Side-chain changes in a minibinder against an Actinomycetota Nudix hydrolase domain

The target was a Nudix hydrolase domain-containing protein from Actinomycetota.

Target sequence: MATPEFVLRLRERIGTELLWLTGVTAVILREEPALEVLLVRRADTGAWTAVTGIIDPGETVAGTARREAQEEAGVEIEVERLVQVHTLPPMQYPHGDRSQYLDHVVRCRWISGEAHVADDESTEVGWFAPDALPPMSGDHRARIERALSDEPGCSLD

Starting binder sequence: SLRAMRLAVERALDDDLDKLEHGMQISMEEQARIKEDIPYLWALLEKVQQAERERDARNGGPSHNQ

Structure prediction before any mutation:
């Protein structure tokens, strides 16, 4: 995930102090020929994740999901519903920078575009069956499972 | 077995990725060790998965582990 310009400018002022940011996890689904989830593979860890990103100033949750889907995987999506808002664990990066996210998990439907590696922060893109997801953190797996659920509400925990 | 090895490597990756997600709850030394191990675990998983694919191609499809 590329660092947004507004974050870079904040870091110039506050150094490594904890930044409280907002993010999106876009769980992108297609049903033909079978139900699958779009995942991208991070270049830094090799981990498979849903499409994610920082919400830029002035953006909506749905707008961010659409932008990140295009930027990371070259796909157009319809954002169907917000399924979870939750605080992720705080992170510390190699340069000492600290961040913590209020994450917005959205269920999305693939509309068009051949999924491919569209930026330099991923090495692979792929469609995965929900019962055969690759290794990932338990929290990330839970976000995907929540979006797959037919539960009509939005989890706030 | 190849299946047992794959499951063990997948479990190790799940655990390591989970620890990295909670980065401020573990020491910087532990984070560095985990980041060092992850590329090797992914490479091992790929080798085991490739061996499974090659076995399955010889046997006409996925087999049930015994």
């Amino acid at each position: 995930m590329a660092t947004p310009e507004f974050v870079l400018r904040l870091r110039e002022r506050i150094g490594t102090e904890l930044l409280w940011l907002t993010g999106v996890t876009a769980v992108i689904l297609r049903e033909e020929p079978a139900l699958e989830v779009l995942l991208v593979r991070r270049a830094d860890t090799g981990a498979w994740t849903a499409v994610t990103g920082i919400i830029d100033p002035g953006e909506t949750v749905a707008g961010t999901a659409r932008r990140e889907a295009q930027e990371e995987a070259g796909v157009e999506i319809e954002v169907e519903r917000l399924v979870q808002v939750h605080t992720l664990p705080p992170m510390q990066y190699p340069h000492g920078d600290r961040s913590q996210y209020l994450d917005h998990v959205v269920r999305c439907r693939w509309i068009s575009g051949e999924a491919h590696v569209a930026d330099d922060e991923s090495t692979e893109v792929g469609w995965f069956a929900p019962d055969a997801l690759p290794p990932m953190s338990g929290d990330h797996r839970a976000r995907i499972e929540r979006a797959l659920s037919d539960e009509p509400g939005c989890s706030l925990d | 077995s190849l299946r047992a090895m794959r499951l063990a490597v997948e479990r190790a990756l799940d655990d390591d990725l989970d620890k990295l997600e909670h980065g401020m709850q573990i020491s910087m030394e532990e984070q560095a060790r985990i980041k060092e191990d992850i590329p090797y675990l992914w490479a091992l998983l790929e080798k085991v998965q490739q061996a499974e694919r090659e076995r399955d191609a010889r046997n006409g499809g996925p087999s049930h582990n015994q």

All structures and changes in binding described here came from computational predictions for each variant, and none was measured.

In the first design, mutating the binder's Gly23 to Ser appeared to leave it better at binding the target in the model. Gly23, in the loop between the first two helices, had only grazed Pro90 and Met91 of the target. Serine formed a hydrogen bond to the backbone of the target's Gln92. That bond probably accounted for the gain, although replacing a flexible glycine may also have steadied the loop. This design became the current lead.

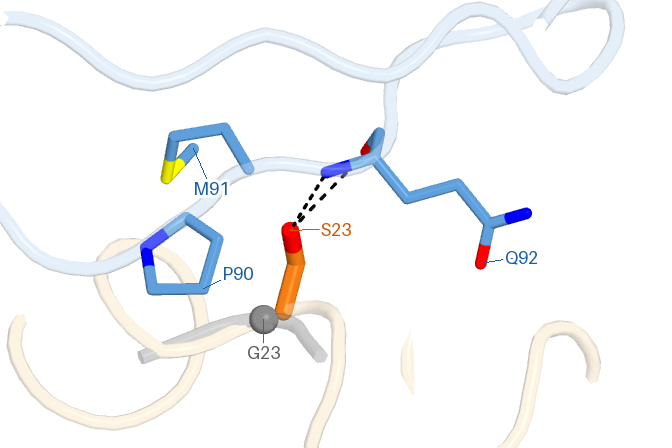
Gly23 to Ser beside the target's Pro90, Met91 and Gln92, with the old residue in gray, the new one in orange and target residues in blue. Each close-up shows one of several predicted models, with close polar atoms joined by dashes; the discussion ignores those that don't recur across predictions.

When Ile38 of the current lead was changed to Gly, predicted binding weakened sharply. Ile38, in helix 2, had made only marginal contact with the target's Thr45, and the variant could not be placed reliably on the target. So light a contact hardly explained the loss. Glycine favors helices poorly and has no side chain to pack, so the mutation may have undermined helix 2 itself. Ile38 was retained.

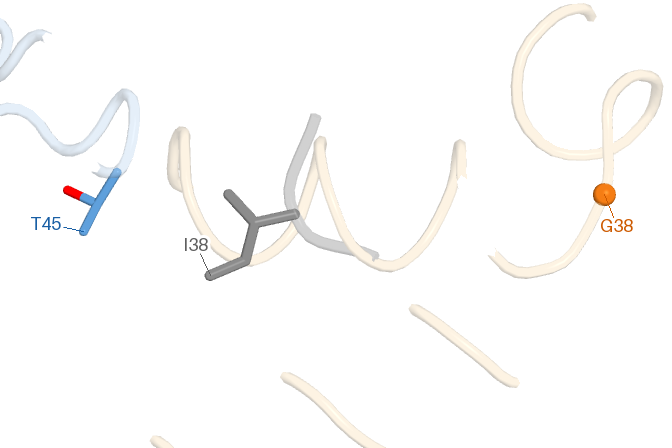
Ile38 to Gly near the target's Thr45, with the variant overlaid on the earlier design's pose.

The next design changed Asp14 to Ile, which raised predicted affinity relative to the current lead. From helix 1, Asp14 had rested against the target's Pro135, hydrogen-bonded to the backbone of its Met136 and formed a salt bridge with its Arg141. Isoleucine kept only the Pro135 contact, and the binder's Glu21 also lost a salt bridge to the target's Arg143. The contacts alone did not explain the gain, but a nonpolar side chain may have suited the proline ring better than a carboxylate, which is costly to remove from water. The mutation was carried forward.

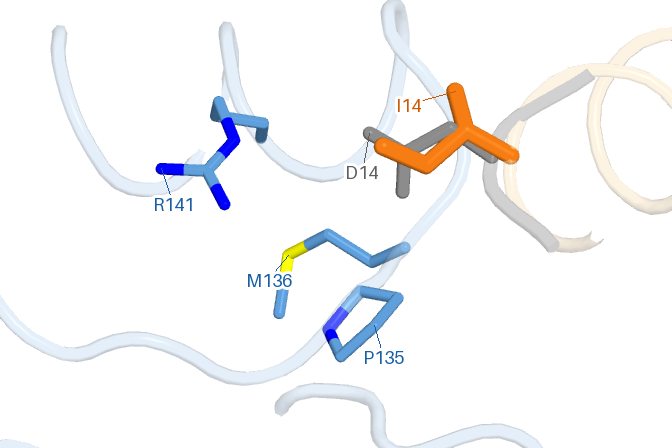
Asp14 to Ile, with the target's Pro135, Met136 and Arg141.

Within the binder's loop, the Met24 to Leu mutation decreased computed affinity. Methionine had lain against Pro90, Met91, Gln92 and Arg98 of the target, whereas leucine no longer reached Met91. Both side chains are hydrophobic, so the difference probably lay in shape, with the longer, unbranched methionine following this surface more closely. Met24 stayed in place.

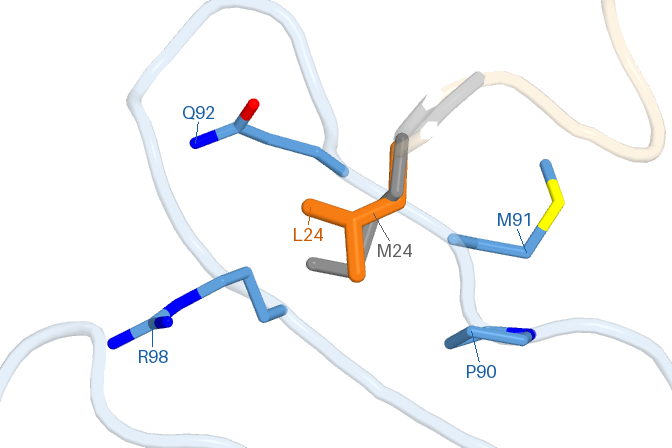
Met24 to Leu, with the target's Pro90, Met91, Gln92 and Arg98.

As for Gln31 to Met, this mutation greatly weakened modelled affinity. Gln31, in helix 2, had hydrogen-bonded to the backbone of the target's Gln92. Methionine packed against the target's Gln92, Tyr93 and Pro94 but had no amide with which to keep that bond. Broader packing apparently could not replace a well-placed polar interaction, and the mutation was dropped.

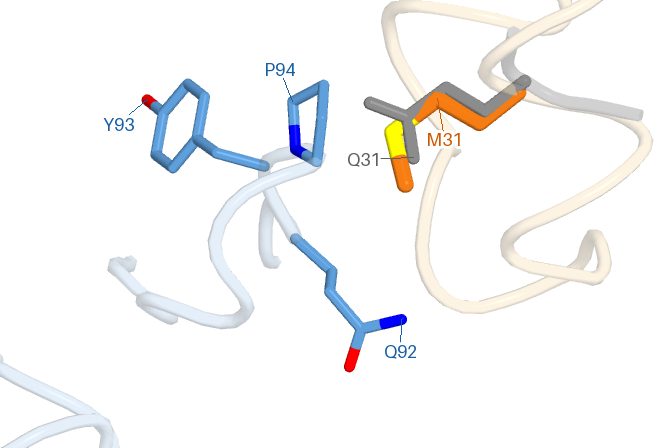
Gln31 to Met, with the target's Gln92, Tyr93 and Pro94.

In the model, Glu10 to Phe appeared to make the binder worse at binding the target. Glu10, in helix 1, had contacted the target's Pro135, and phenylalanine extended this contact to the neighboring Pro134. The salt bridge between the binder's Glu21 and the target's Arg143 also returned. These added contacts left the decline unexplained, though a large nonpolar ring may have been poorly accommodated here. The current lead kept Glu10.

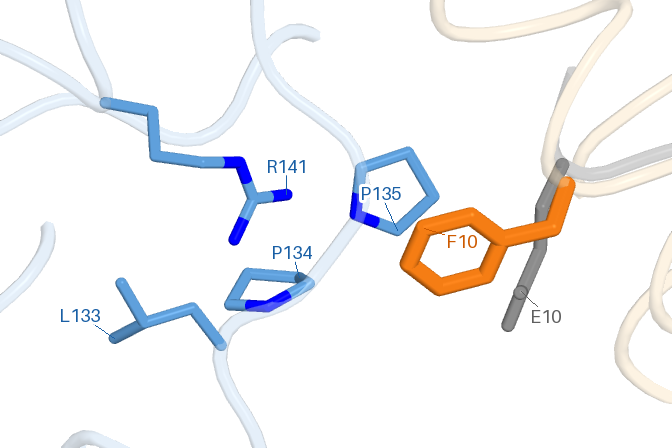
Glu10 to Phe, with the target's Leu133, Pro134, Pro135 and Arg141.

When Glu21 to Arg was applied, binding was predicted to become much weaker. Glu21, in helix 1, had packed against and hydrogen-bonded to the target's Ser137, while lying close to the like-charged Asp139. Arginine instead lay against the target's Pro89 and Met91 and brought its positive charge near the target's Arg143. Elsewhere, the binder's Gln31 lost its bond to the target's Gln92, and the binder's Leu45 lost contact with the target's Pro135. Reversing the charge thus seemed to trade one repulsion for another while giving up useful contacts. The design was set aside.

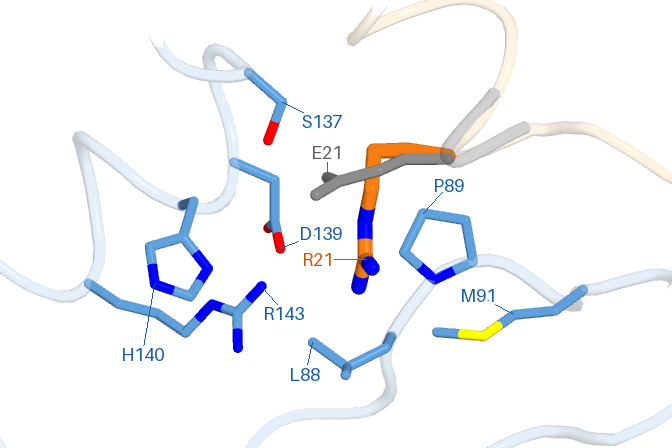
Glu21 to Arg, with target residues including Pro89, Met91, Ser137, Asp139 and Arg143.

Another design combined two loop mutations, His22 to Ile and Met24 to Tyr, and its predicted affinity was lower than that of the current lead. Isoleucine rested on the target's Pro89, as histidine had. Tyrosine kept contact with the target's Pro90 and Arg98 and added a hydrogen bond to the latter, but lost Met91 and Gln92. The binder's Glu21 regained its salt bridge to the target's Arg143. Reduced packing at position 24 would fit the earlier leucine result, although the effects of the paired mutations could not be separated. Neither was kept.

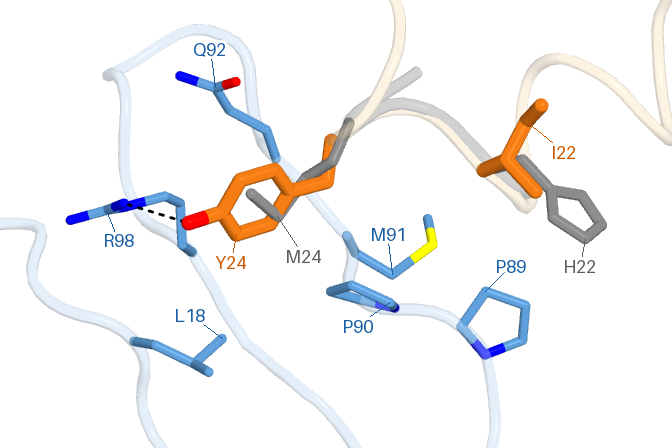
His22 to Ile and Met24 to Tyr, with target residues including Pro89, Pro90, Met91, Gln92 and Arg98.

Within helix 2, the Gln31 to Thr mutation decreased expected affinity steeply, and no dependable bound arrangement was obtained. Threonine is polar, but it was probably too short to reach the backbone of the target's Gln92, and its branching near the main chain suits helices poorly. Together with the methionine result, this suggested that the position needed both the length and the amide of glutamine, which was retained.

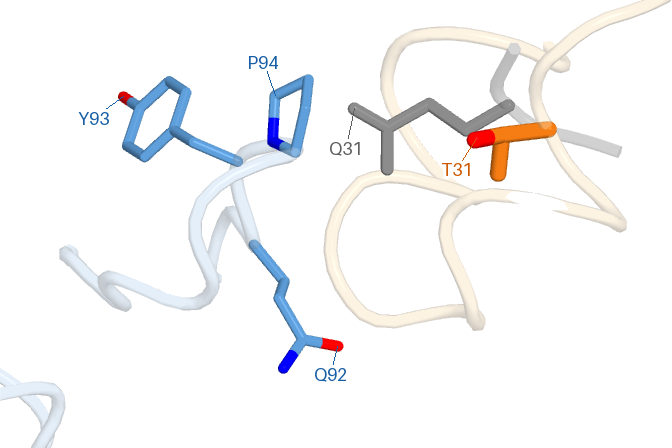
Gln31 to Thr, overlaid on the earlier design's pose, with the target's Gln92, Tyr93 and Pro94.

For the pairing of Glu21 to Asp with Lys35 to Leu, the prediction was improved affinity. The shorter aspartate kept the hydrogen bond to the target's Ser137 but no longer packed against it, and remained near the target's negatively charged Asp139. In helix 2, Lys35 had only brushed the target's Thr45, and leucine lightly touched both Thr45 and Pro94. The binder's Gln31 also gained packing against that proline. Helix 2 may have settled more closely on the target, but neither mutation could be credited alone. Both entered the current lead.

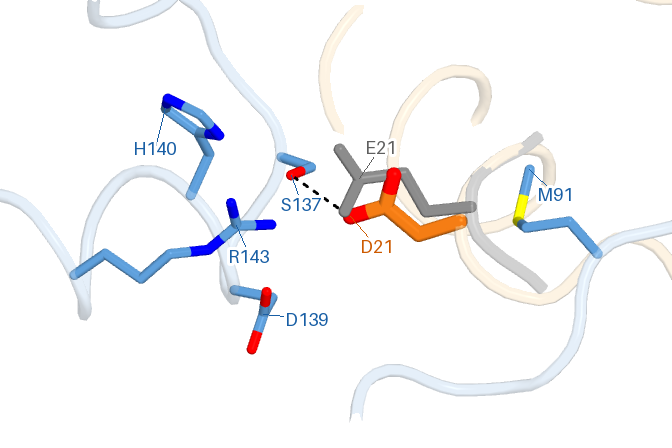
Glu21 to Asp, with the target's Met91, Ser137, Asp139, His140 and Arg143.

As modelled, Asp18 to Pro left the binder far worse at binding the target. Asp18, in helix 1, had hydrogen-bonded to the backbone of the target's Gly138, and the variant's position on the target was uncertain. Proline cannot supply that side-chain bond and also interrupts the backbone hydrogen bonding of a helix, so it probably harmed both the contact and its support. It was not adopted.

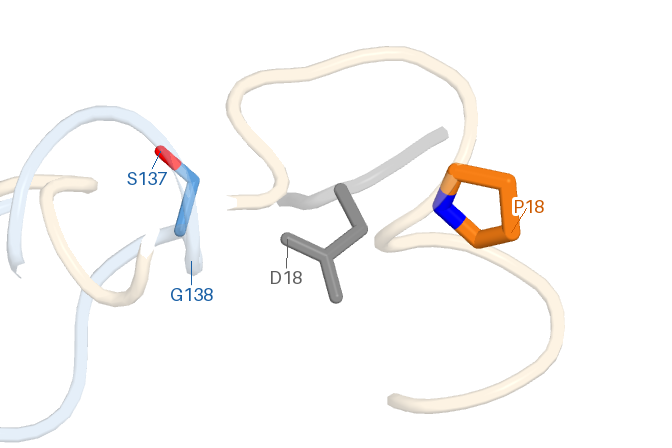
Asp18 to Pro, overlaid on the earlier design's pose, with the target's Ser137 and Gly138.

When Met28 was mutated to Arg, binding was expected to remain about the same. Met28, in helix 2, had packed against the target's Gln92 and Pro94. Arginine kept the Gln92 contact and replaced the packing on Pro94 with a hydrogen bond to its backbone. The exchange seemed roughly even, perhaps because both side chains are long and flexible. The current lead kept Met28.

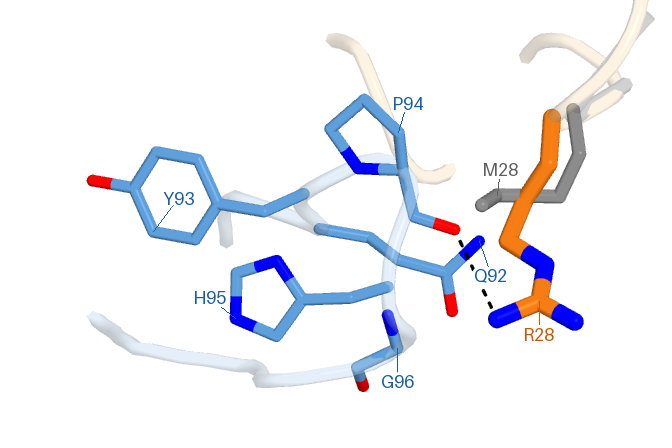
Met28 to Arg, with the target's Gln92, Tyr93, Pro94, His95 and Gly96.

A further design changed Asp18 to Ser, which lowered computed affinity relative to the current lead. Serine preserved the hydrogen bond to the backbone of the target's Gly138, so the contacts offered no clear cause. Because Gly138 lay at the start of a target helix, where backbone amides often favor a negative charge, aspartate may have been the better partner. Asp18 was retained.

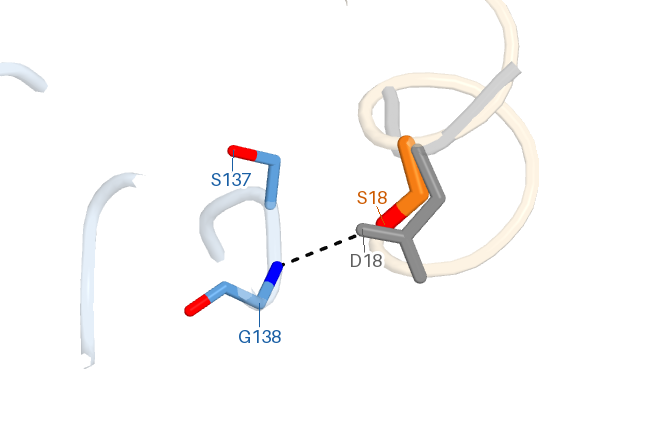
Asp18 to Ser, with the target's Ser137 and Gly138.

Within the binder, the Leu35 to Tyr mutation did not appreciably alter predicted affinity. Leucine had only skimmed the target's Thr45 and Pro94, whereas the larger tyrosine packed against both. The extra contact brought no clear benefit, suggesting that this helix 2 position contributed little through direct packing. Leu35 remained in the current lead.

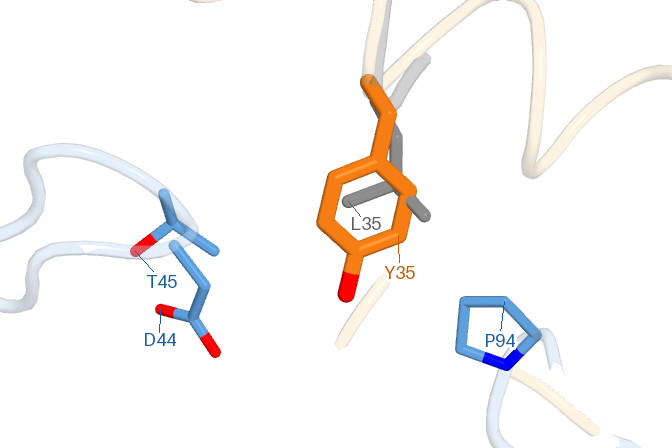
Leu35 to Tyr, with the target's Asp44, Thr45 and Pro94.

In the case of Leu17 to Asn, modelled affinity was greatly weakened. Leu17, in helix 1, had nestled against the target's Ala47, Met136 and Ser137, and the variant yielded no trustworthy placement. Asparagine is close to leucine in size but polar, so it probably removed a hydrophobic anchor and introduced an amide without suitable partners. The mutation was discarded.

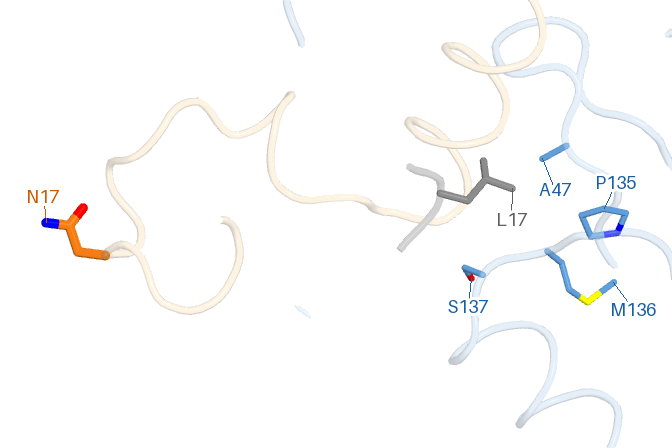
Leu17 to Asn, overlaid on the earlier design's pose, with the target's Ala47, Pro135, Met136 and Ser137.

In the model, Ile38 to Leu appeared to leave the binder better at binding the target. In the current lead, Ile38 had come to pack against the target's Thr45, and leucine did the same, so the contacts did not distinguish them. Leucine favors helices more than isoleucine does, and far more than glycine, making helix stability a plausible reason for both results at this position. The mutation was kept.

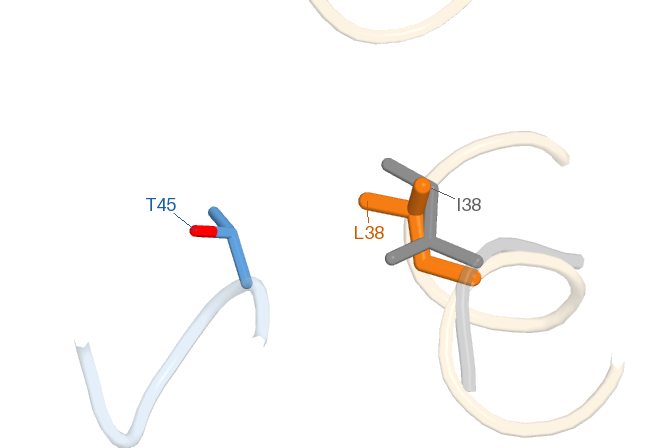
Ile38 to Leu, with the target's Thr45.

That design was the best overall, carrying Asp14 to Ile, Glu21 to Asp, Gly23 to Ser, Lys35 to Leu and Ile38 to Leu. Its predicted binding was far better than that of the starting design, and its interface was modelled with confidence.

Final binder sequence: SLRAMRLAVERALIDDLDKLDHSMQISMEEQARILEDLPYLWALLEKVQQAERERDARNGGPSHNQ

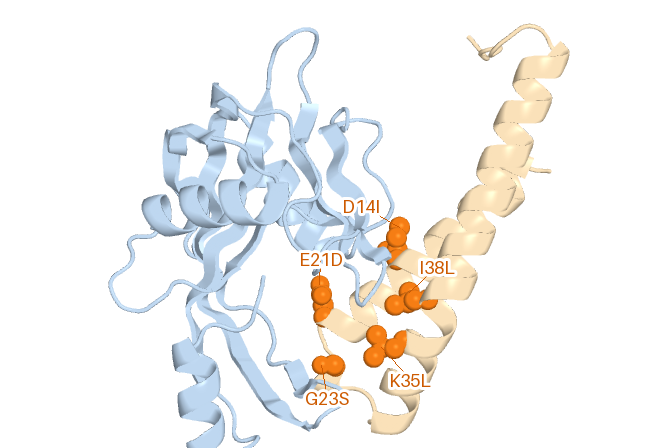
The whole final complex, with the target in pale blue, the binder in pale orange and the side chains that differ from the start as orange spheres.

Overall, the predictions favored a binder that covered the target's Pro135 and Ala47 region with mostly nonpolar side chains. These were Leu13, Ile14 and Leu17 from helix 1 and Trp42 and Leu45 from helix 2, although Leu13, Trp42 and Leu45 were never varied. Nearby, the favored residues were short and acidic, with the binder's Asp18 bonding to the target's Gly138 backbone and its Asp21, tested only alongside Leu35, bonding to the target's Ser137. Along the target's Pro89 to Pro94 stretch, the predictions favored the binder's Ser23 and Gln31 for backbone hydrogen bonds and its flexible Met24 for packing. Leucine was preferred at binder position 38, while positions 28 and 35 tolerated arginine and tyrosine, respectively.

The predictions disfavored proline at binder position 18 and glycine at 38, both within helices, as well as a polar residue at 17, a positive charge at 21, an aromatic ring at 10 and loss of the glutamine at 31. They did not consistently reward extra contacts or salt bridges, and appeared to depend more on matching each side chain's shape and polarity to its part of the target.